# A helical minibinder for a Paenibacillus NlpC/P60 domain

The binder covers a surface of this NlpC/P60 domain-containing protein from Paenibacillus that is built mostly from loops, with exposed aromatic rings among charged side chains. It has 63 residues and lays two helices across that surface.

Target sequence: MNNIMATRMGKTLLSIGICATLALSGSIVSDAAVMKVEAASSTSVANKVIQTGKKYMGTPYVFGAKSGRTSAFDCSSFTQYIFKKHGIKLPRSSREQSRVGTKVSKSQLKAGDLIFSDTNRDGIINHVSVYMGNNKVIHTYKRGVGVTISKFKGSAWDKTFKTARRVIK

Starting binder: MNRLFRRMFEMYDEYQRRNDQDQQQQQGRRRRGRQDQQLDRQIRQMMPQMQDMQDRQIDRLLQ

Computed backbone of the complex, before any changes:
């Protein structure tokens, strides 16, 4: 009985440590799995939106392009289209889009965030782009360029930055 | 020129909103009233100038 009792006490102390470790590992794995699932889901939607945008590289820019048109875009009809393909409705103009979702600071940008610029420096938002991560945006901004990828930091879009919005939950 | 530019963009934003609503409902509805229709015509007439001005502003930023 003493050997069994000492063995049980030894196992109980190690089991308490192991159970606490397993419970913490279980909670940590469960919390990490929840965080991984949530992060993967948000990243997956952002990547899908960006991949949809990439299908239209080079598509002509037309000022005032109609909603849903894929033969030409303007800045905000492009974002409206590619987000709608993944269940996220945006309003038509860049000014209206700048009021949707959650405000994001420039330092907290991640893939899928909308970036809003005032390229005329008149205090009125007139451009929207999609942050791709890695200091890049996908957007369209003038005739002759079409849908393209640009660097963000140090660019015109950074220098004229007004706000950013996260619309992917 | 800056004031005209701002006003043009404000008018254009309203024009875009109205046309987006009409297309989504597929009803060119209802007319919005005579003043709104006249505003829409003015905006359509100014759109080429707005595009040219915006292109020039972009070109200046990208120098």
């Amino acid at each position: 009985m003493n050997n069994i009792m000492a063995t049980r006490m030894g196992k109980t102390l190690l089991s308490i440590g192991i159970c606490a470790t397993l419970a913490l590992s279980g909670s940590i794995v469960s919390d990490a799995a929840v965080m991984k699932v949530e992060a993967a889901s948000s990243t997956s939607v952002a990547n899908k939106v960006i991949q949809t945008g990439k299908k239209y590289m080079g598509t002509p820019y037309v000022f005032g392009a109609k909603s849903g048109r894929t033969s030409a875009f303007d800045c905000s009809s492009f974002t409206q289209y590619i987000f709608k393909k993944h269940g996220i409705k945006l309003p038509r103009s860049s000014r209206e889009q700048s009021r949707v979702g959650t405000k994001v600071s420039k330092s907290q940008l991640k893939a899928g965030d909308l970036i809003f610029s005032d390229t005329n420096r008149d205090g009125i938002i007139n451009h929207v782009s999609v942050y791709m991560g890695n200091n890049k945006v996908i957007h369209t901004y003038k005739r002759g360029v079409g849908v393209t990828i640009s660097k963000f930091k140090g660019s015109a879009w950074d220098k004229t930055f007004k706000t950013a919005r996260r619309v992917i939950k | 020129m800056n004031r005209l530019f701002r006003r043009m963009f404000e008018m254009y934003d309203e024009y875009q909103r109205r046309n987006d609503q009409d297309q989504q409902q597929q009803q060119g509805r209802r007319r919005r009233g005579r003043q709104d229709q006249q505003l829409d015509r003015q905006i359509r007439q100014m759109m080429p100038q707005m595009q040219d001005m915006q292109d020039r502003q972009i070109d200046r930023l990208l120098q």

All structures and binding outcomes here are computed, and none has been checked by experiment. Each candidate is built from, and compared with, the best design so far, called the baseline. Replacements always refer to the binder.

## Helix 1 and the face around target F63

R6A, early in helix 1, is predicted to bind about as well as the baseline. Arginine hydrogen-bonds to the backbone of target D122 and rests against I124, while alanine only grazes them. Those contacts seem dispensable, and the baseline stands.

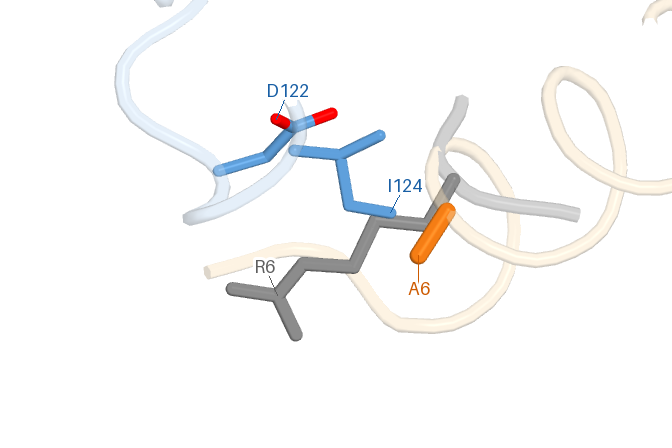
R6A beside target D122 and I124, with the old side chain gray, the new one orange and target residues blue. Here and below, any dashes link polar atoms that lie close in one sampled model; only those that persist from model to model count as bonds in the text.

R17N, further along helix 1, leaves predicted binding essentially unchanged. A salt bridge to target E96 gives way to hydrogen bonds with the side chain and backbone of S93, while asparagine still touches E96. The exchange may roughly balance, and it is not kept.

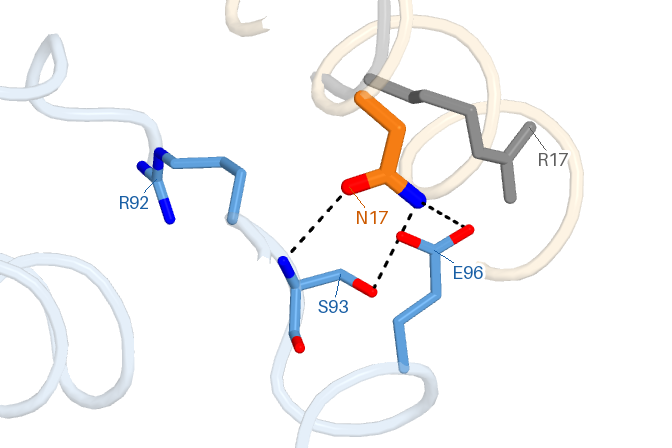
R17N with target R92, S93 and E96.

With M50E in helix 2, the candidate is predicted to bind worse. Methionine lies against the ring of target F63, but with glutamate the binder has no reliable placement. A charge probably suits this nonpolar contact poorly, so M50 stays.

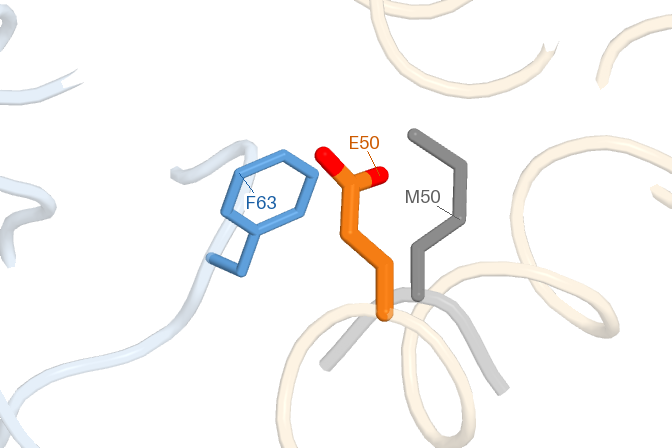
M50E next to target F63.

D20G in helix 1 makes no real difference to predicted binding. Aspartate hydrogen-bonds to target S67 and touches R92, both of which glycine hardly reaches. Binder R17 also loses its salt bridge, but new contacts, including a hydrogen bond from binder Q51 to the target F63 backbone, may compensate. D20 remains.

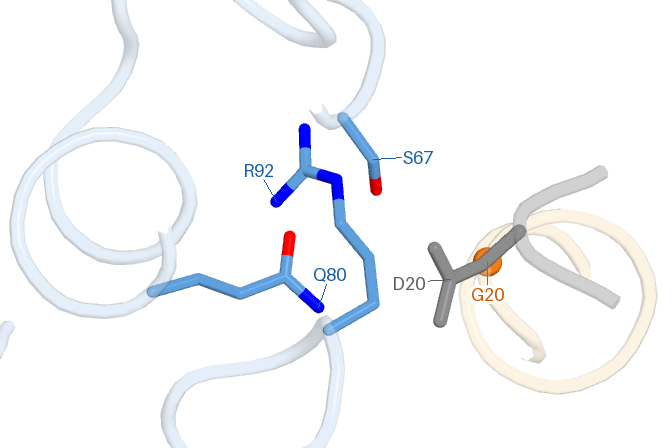
D20G with target S67, Q80 and R92.

The Q16W candidate is predicted to bind much like the baseline. In helix 1, tryptophan leans on target R92 just as glutamine does. Neither the larger ring nor a few new contacts elsewhere bring an evident benefit, and the replacement is dropped.

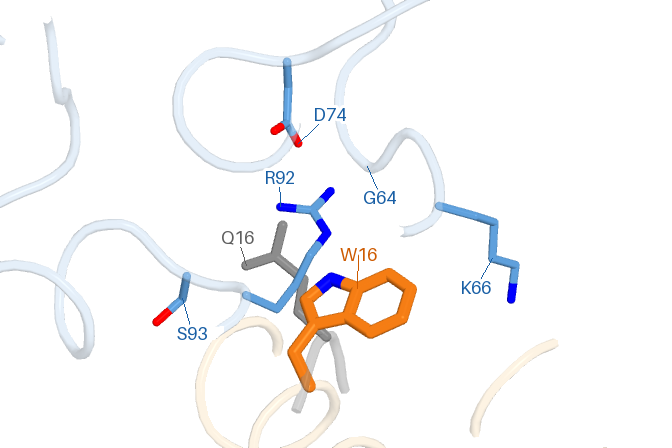
Q16W among target G64, K66, D74, R92 and S93.

## The end of helix 2 and target K142 and R143

R17N/I58T/L61R is predicted to bind far worse, and the candidate cannot be placed with confidence. In the baseline, binder I58 nestles among target T119, Y141, K142 and W157, while L61 meets T119, A156 and T160. Since R17N is harmless alone, the likely cause is putting polar or charged groups into this largely nonpolar patch. The effects of I58T and L61R cannot be separated.

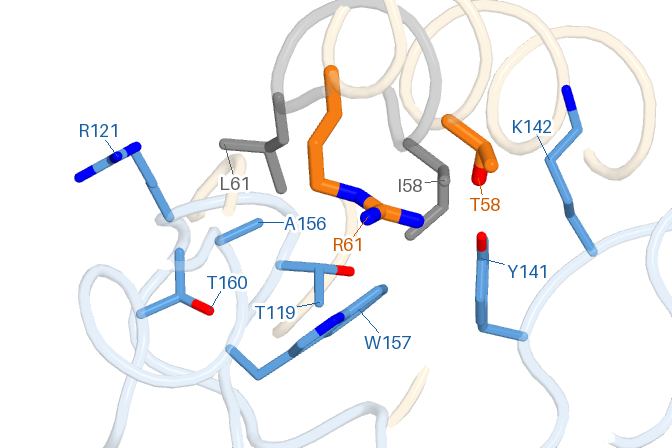
I58T and L61R laid onto the baseline's pose, with target T119, R121, Y141, K142, A156, W157 and T160.

For R17F/D52L/D55F, predicted binding is far worse, with no dependable bound arrangement. Nonpolar side chains displace the salt bridges from binder R17 to target E96 and from binder D52 and D55 to target R143. Leaving R143 without those acids is a plausible cause, though no replacement here is tested alone. Neither triple candidate is carried forward.

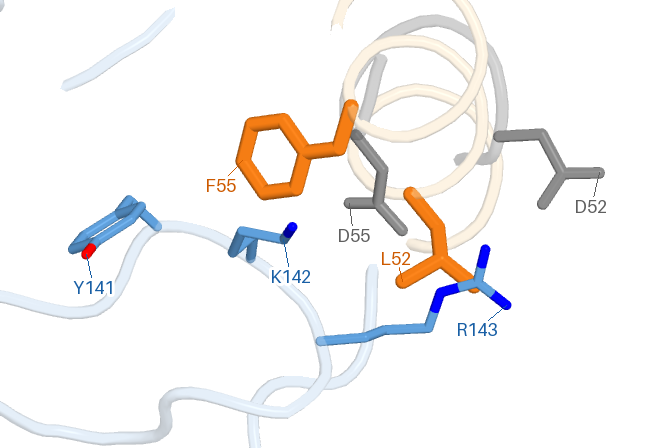
D55F and D52L laid onto the baseline's pose, near target Y141, K142 and R143.

## Helix 1 along target R92 to E96

F9N in helix 1 is predicted to bind on a par with the baseline. Phenylalanine touches target F63, whereas the short asparagine only brushes R95, D122 and I124. Binder Y12 picks up a hydrogen bond to target D74. The ring appears unnecessary, but the baseline stays.

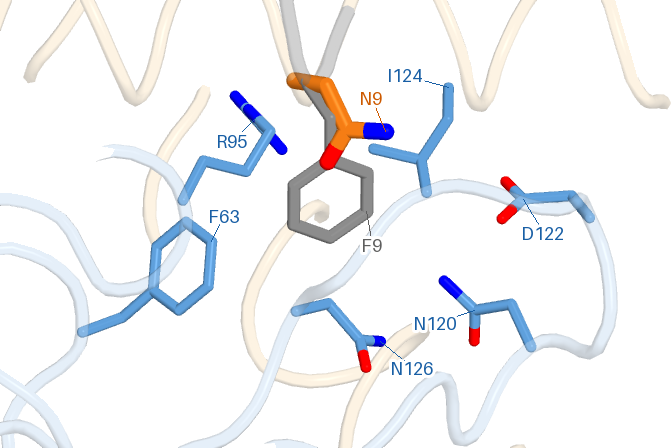
F9N among target F63, R95, N120, D122, I124 and N126.

F9M is predicted to bind better. The side chain trades its contact with target F63 for one with R95. A long, flexible chain may fit alongside that arginine more easily than a rigid ring or a short amide. This candidate becomes the baseline.

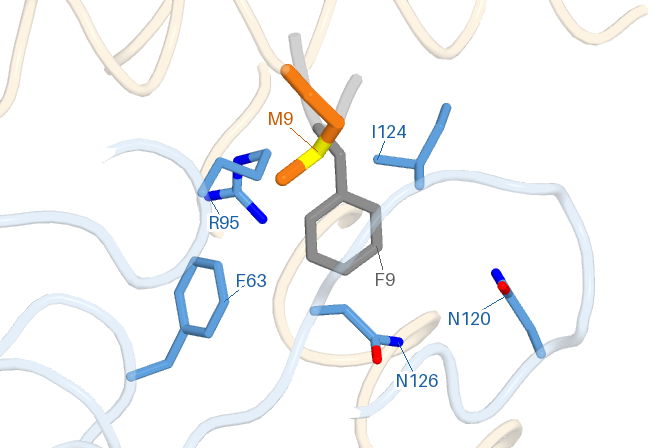
F9M with target F63, R95, N120, I124 and N126.

Predicted binding holds level with M9Q. Glutamine hydrogen-bonds to target R95 where methionine rests against it. The two are similar in length, which suggests that reach and flexibility matter more here than polarity. M9 is retained.

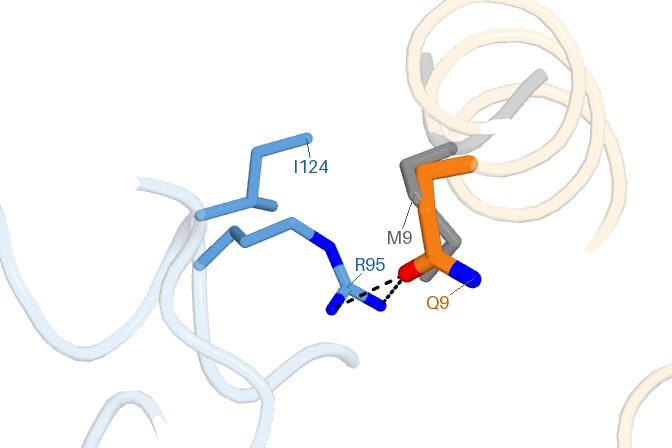
M9Q beside target R95 and I124.

F5Y/Q16L/R17E, all in helix 1, is predicted to bind far better. Position 5 moves from target I124 to D122 and gains a hydrogen bond to N120, which its new hydroxyl makes possible. L16 keeps the contact with target R92 and adds S93. E17 gives up the salt bridge to target E96, though it still touches that residue, and hydrogen-bonds to the backbone of R92 and S93. The closer fit may explain the gain, but no single replacement can be credited. All three enter the baseline.

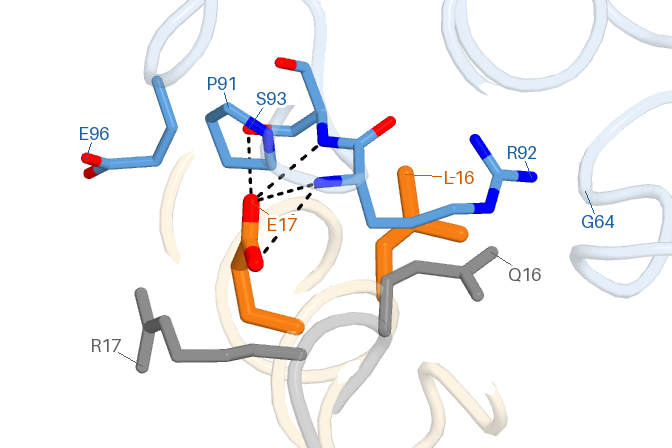
R17E and Q16L with target G64, P91, R92, S93 and E96.

## Both helices around target F63, G64 and R143

Y12M/D52R/Q54H is predicted to bind worse. In helix 1, M12 still touches target F63 but lacks tyrosine's hydrogen bond to the G64 backbone. In helix 2, R52 loses the salt bridge to target R143 and finds no lasting partner. H54 adds hydrogen bonds to target Y61 and the Y141 backbone, evidently not enough to offset the losses. The candidate is set aside.

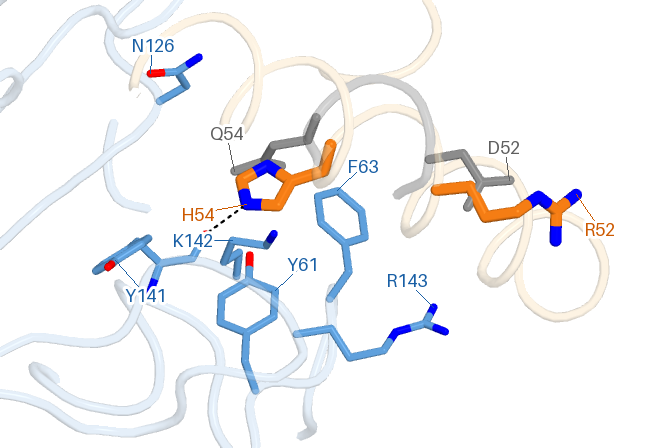
Q54H and D52R with target Y61, F63, N126, Y141, K142 and R143.

Y12M alone is also predicted to bind worse. Besides the lost bond to target G64, binder Y5 loses its hydrogen bond to N120, L16 and E17 loosen from S93, and E17 sits near the like-charged target E96. Tyrosine may therefore help seat the whole helix, and it stays. Y12M could account for the previous result, leaving the effects of D52R and Q54H uncertain.

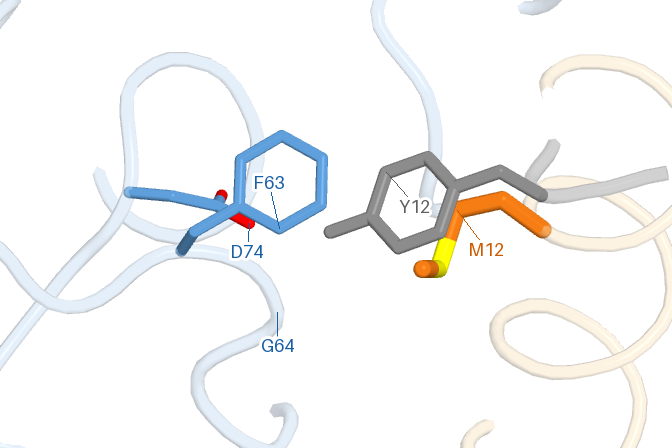
Y12M with target F63, G64 and D74.

With Q51E in helix 2, the binder is predicted to bind better. Glutamate still lies against target F63 and R143, but exchanges a hydrogen bond to the F63 backbone for a salt bridge with R143. Nearby, binder Q54 leaves F63 and bonds to target N126. The added charge pairing is the likeliest reason for the gain, and E51 joins the baseline.

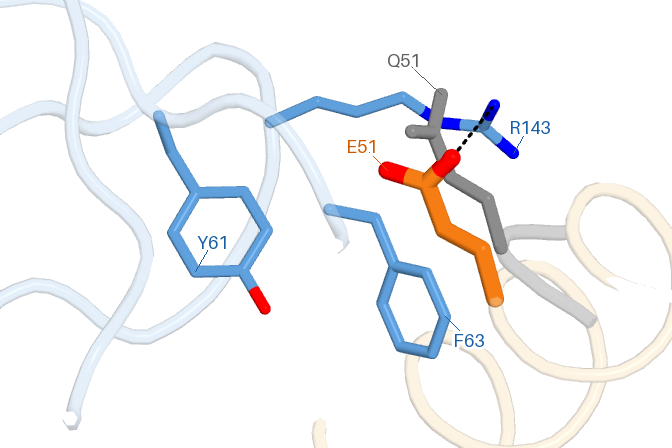
Q51E with target Y61, F63 and R143.

## Along helix 2 and back to target D122

D36E, earlier in helix 2, has no appreciable effect on predicted binding. Neither acid keeps up any contact with the target, so the extra length has nothing to act on. The baseline is unchanged.

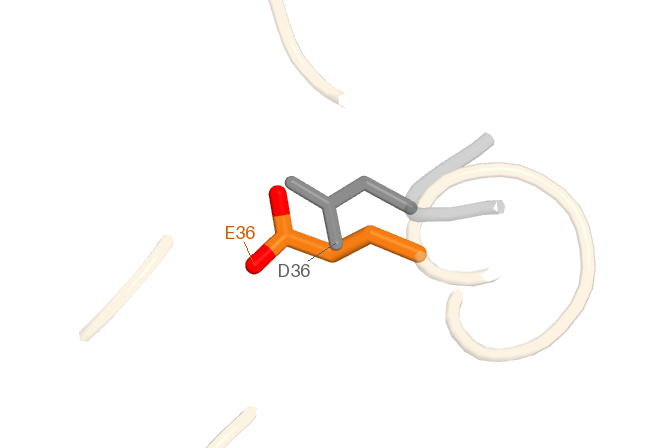
D36E, with no target residue close enough to be drawn.

The D55E candidate is predicted to bind about equally well. Both acids touch target K142 and form a salt bridge with R143, and glutamate also lies along R143. Keeping the charge seems to matter more than the length, and D55 stays.

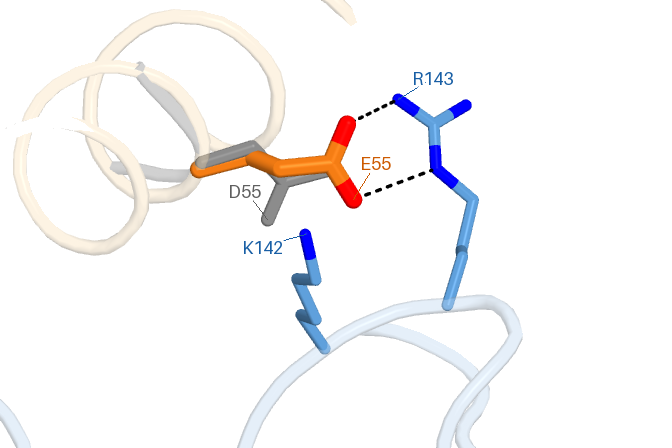
D55E beside target K142 and R143.

Y5H in helix 1 yields similar predicted binding. Histidine keeps the hydrogen bond and close contact with target D122 but loses the bond to N120, which appears expendable. Y5 is kept.

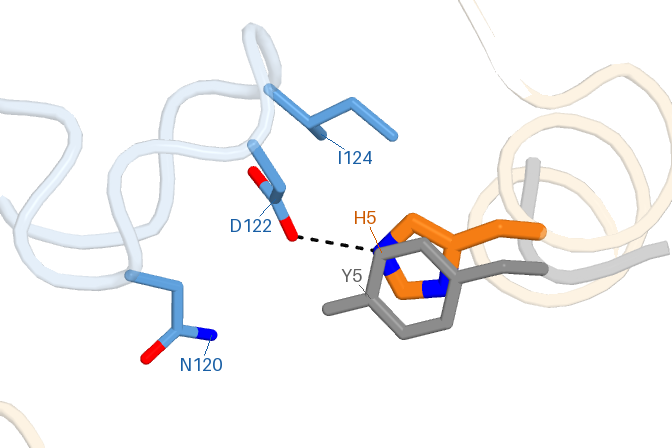
Y5H with target N120, D122 and I124.

## What the predictions favor on this surface

The best design carries F5Y/F9M/Q16L/R17E/Q51E. It has a confidently modelled interface and is predicted to bind far better than the starting binder.

Final binder: MNRLYRRMMEMYDEYLERNDQDQQQQQGRRRRGRQDQQLDRQIRQMMPQMEDMQDRQIDRLLQ

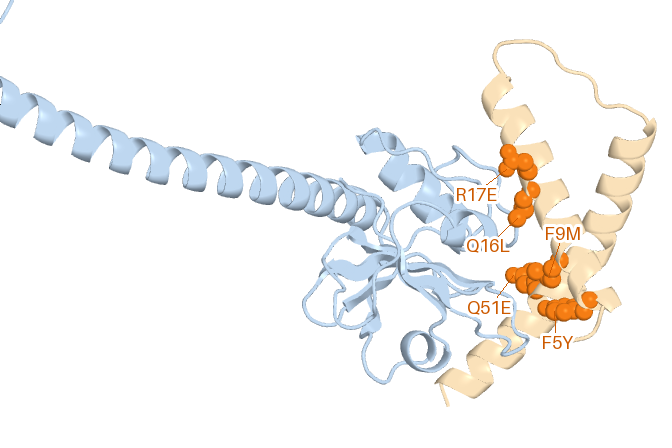
The final complex, with the target pale blue, the binder pale orange and side chains that differ from the start as orange spheres.

The predictions favor nonpolar cover for target F63, from methionine at binder position 50 and tyrosine at 12. They also favor aliphatic side chains at 58 and 61, facing the patch around target Y141 and T119, and acids at 51, 52 and 55 around target R143. Evidence for 52, 55, 58 and 61 rests largely on combined replacements.

Along helix 1, position 9 does best with a long, flexible side chain, and a polar ring at 5 suits target D122. L16 and E17 are favored only as a set with Y5, and E17 makes no steady contact in the final model. Binder positions 6, 20 and 36 tolerate the replacements tried.

The changes to avoid are a negative charge at 50, methionine in place of Y12, polar or charged groups at 58 and 61 together, and probably nonpolar substitutes for the acids facing target R143.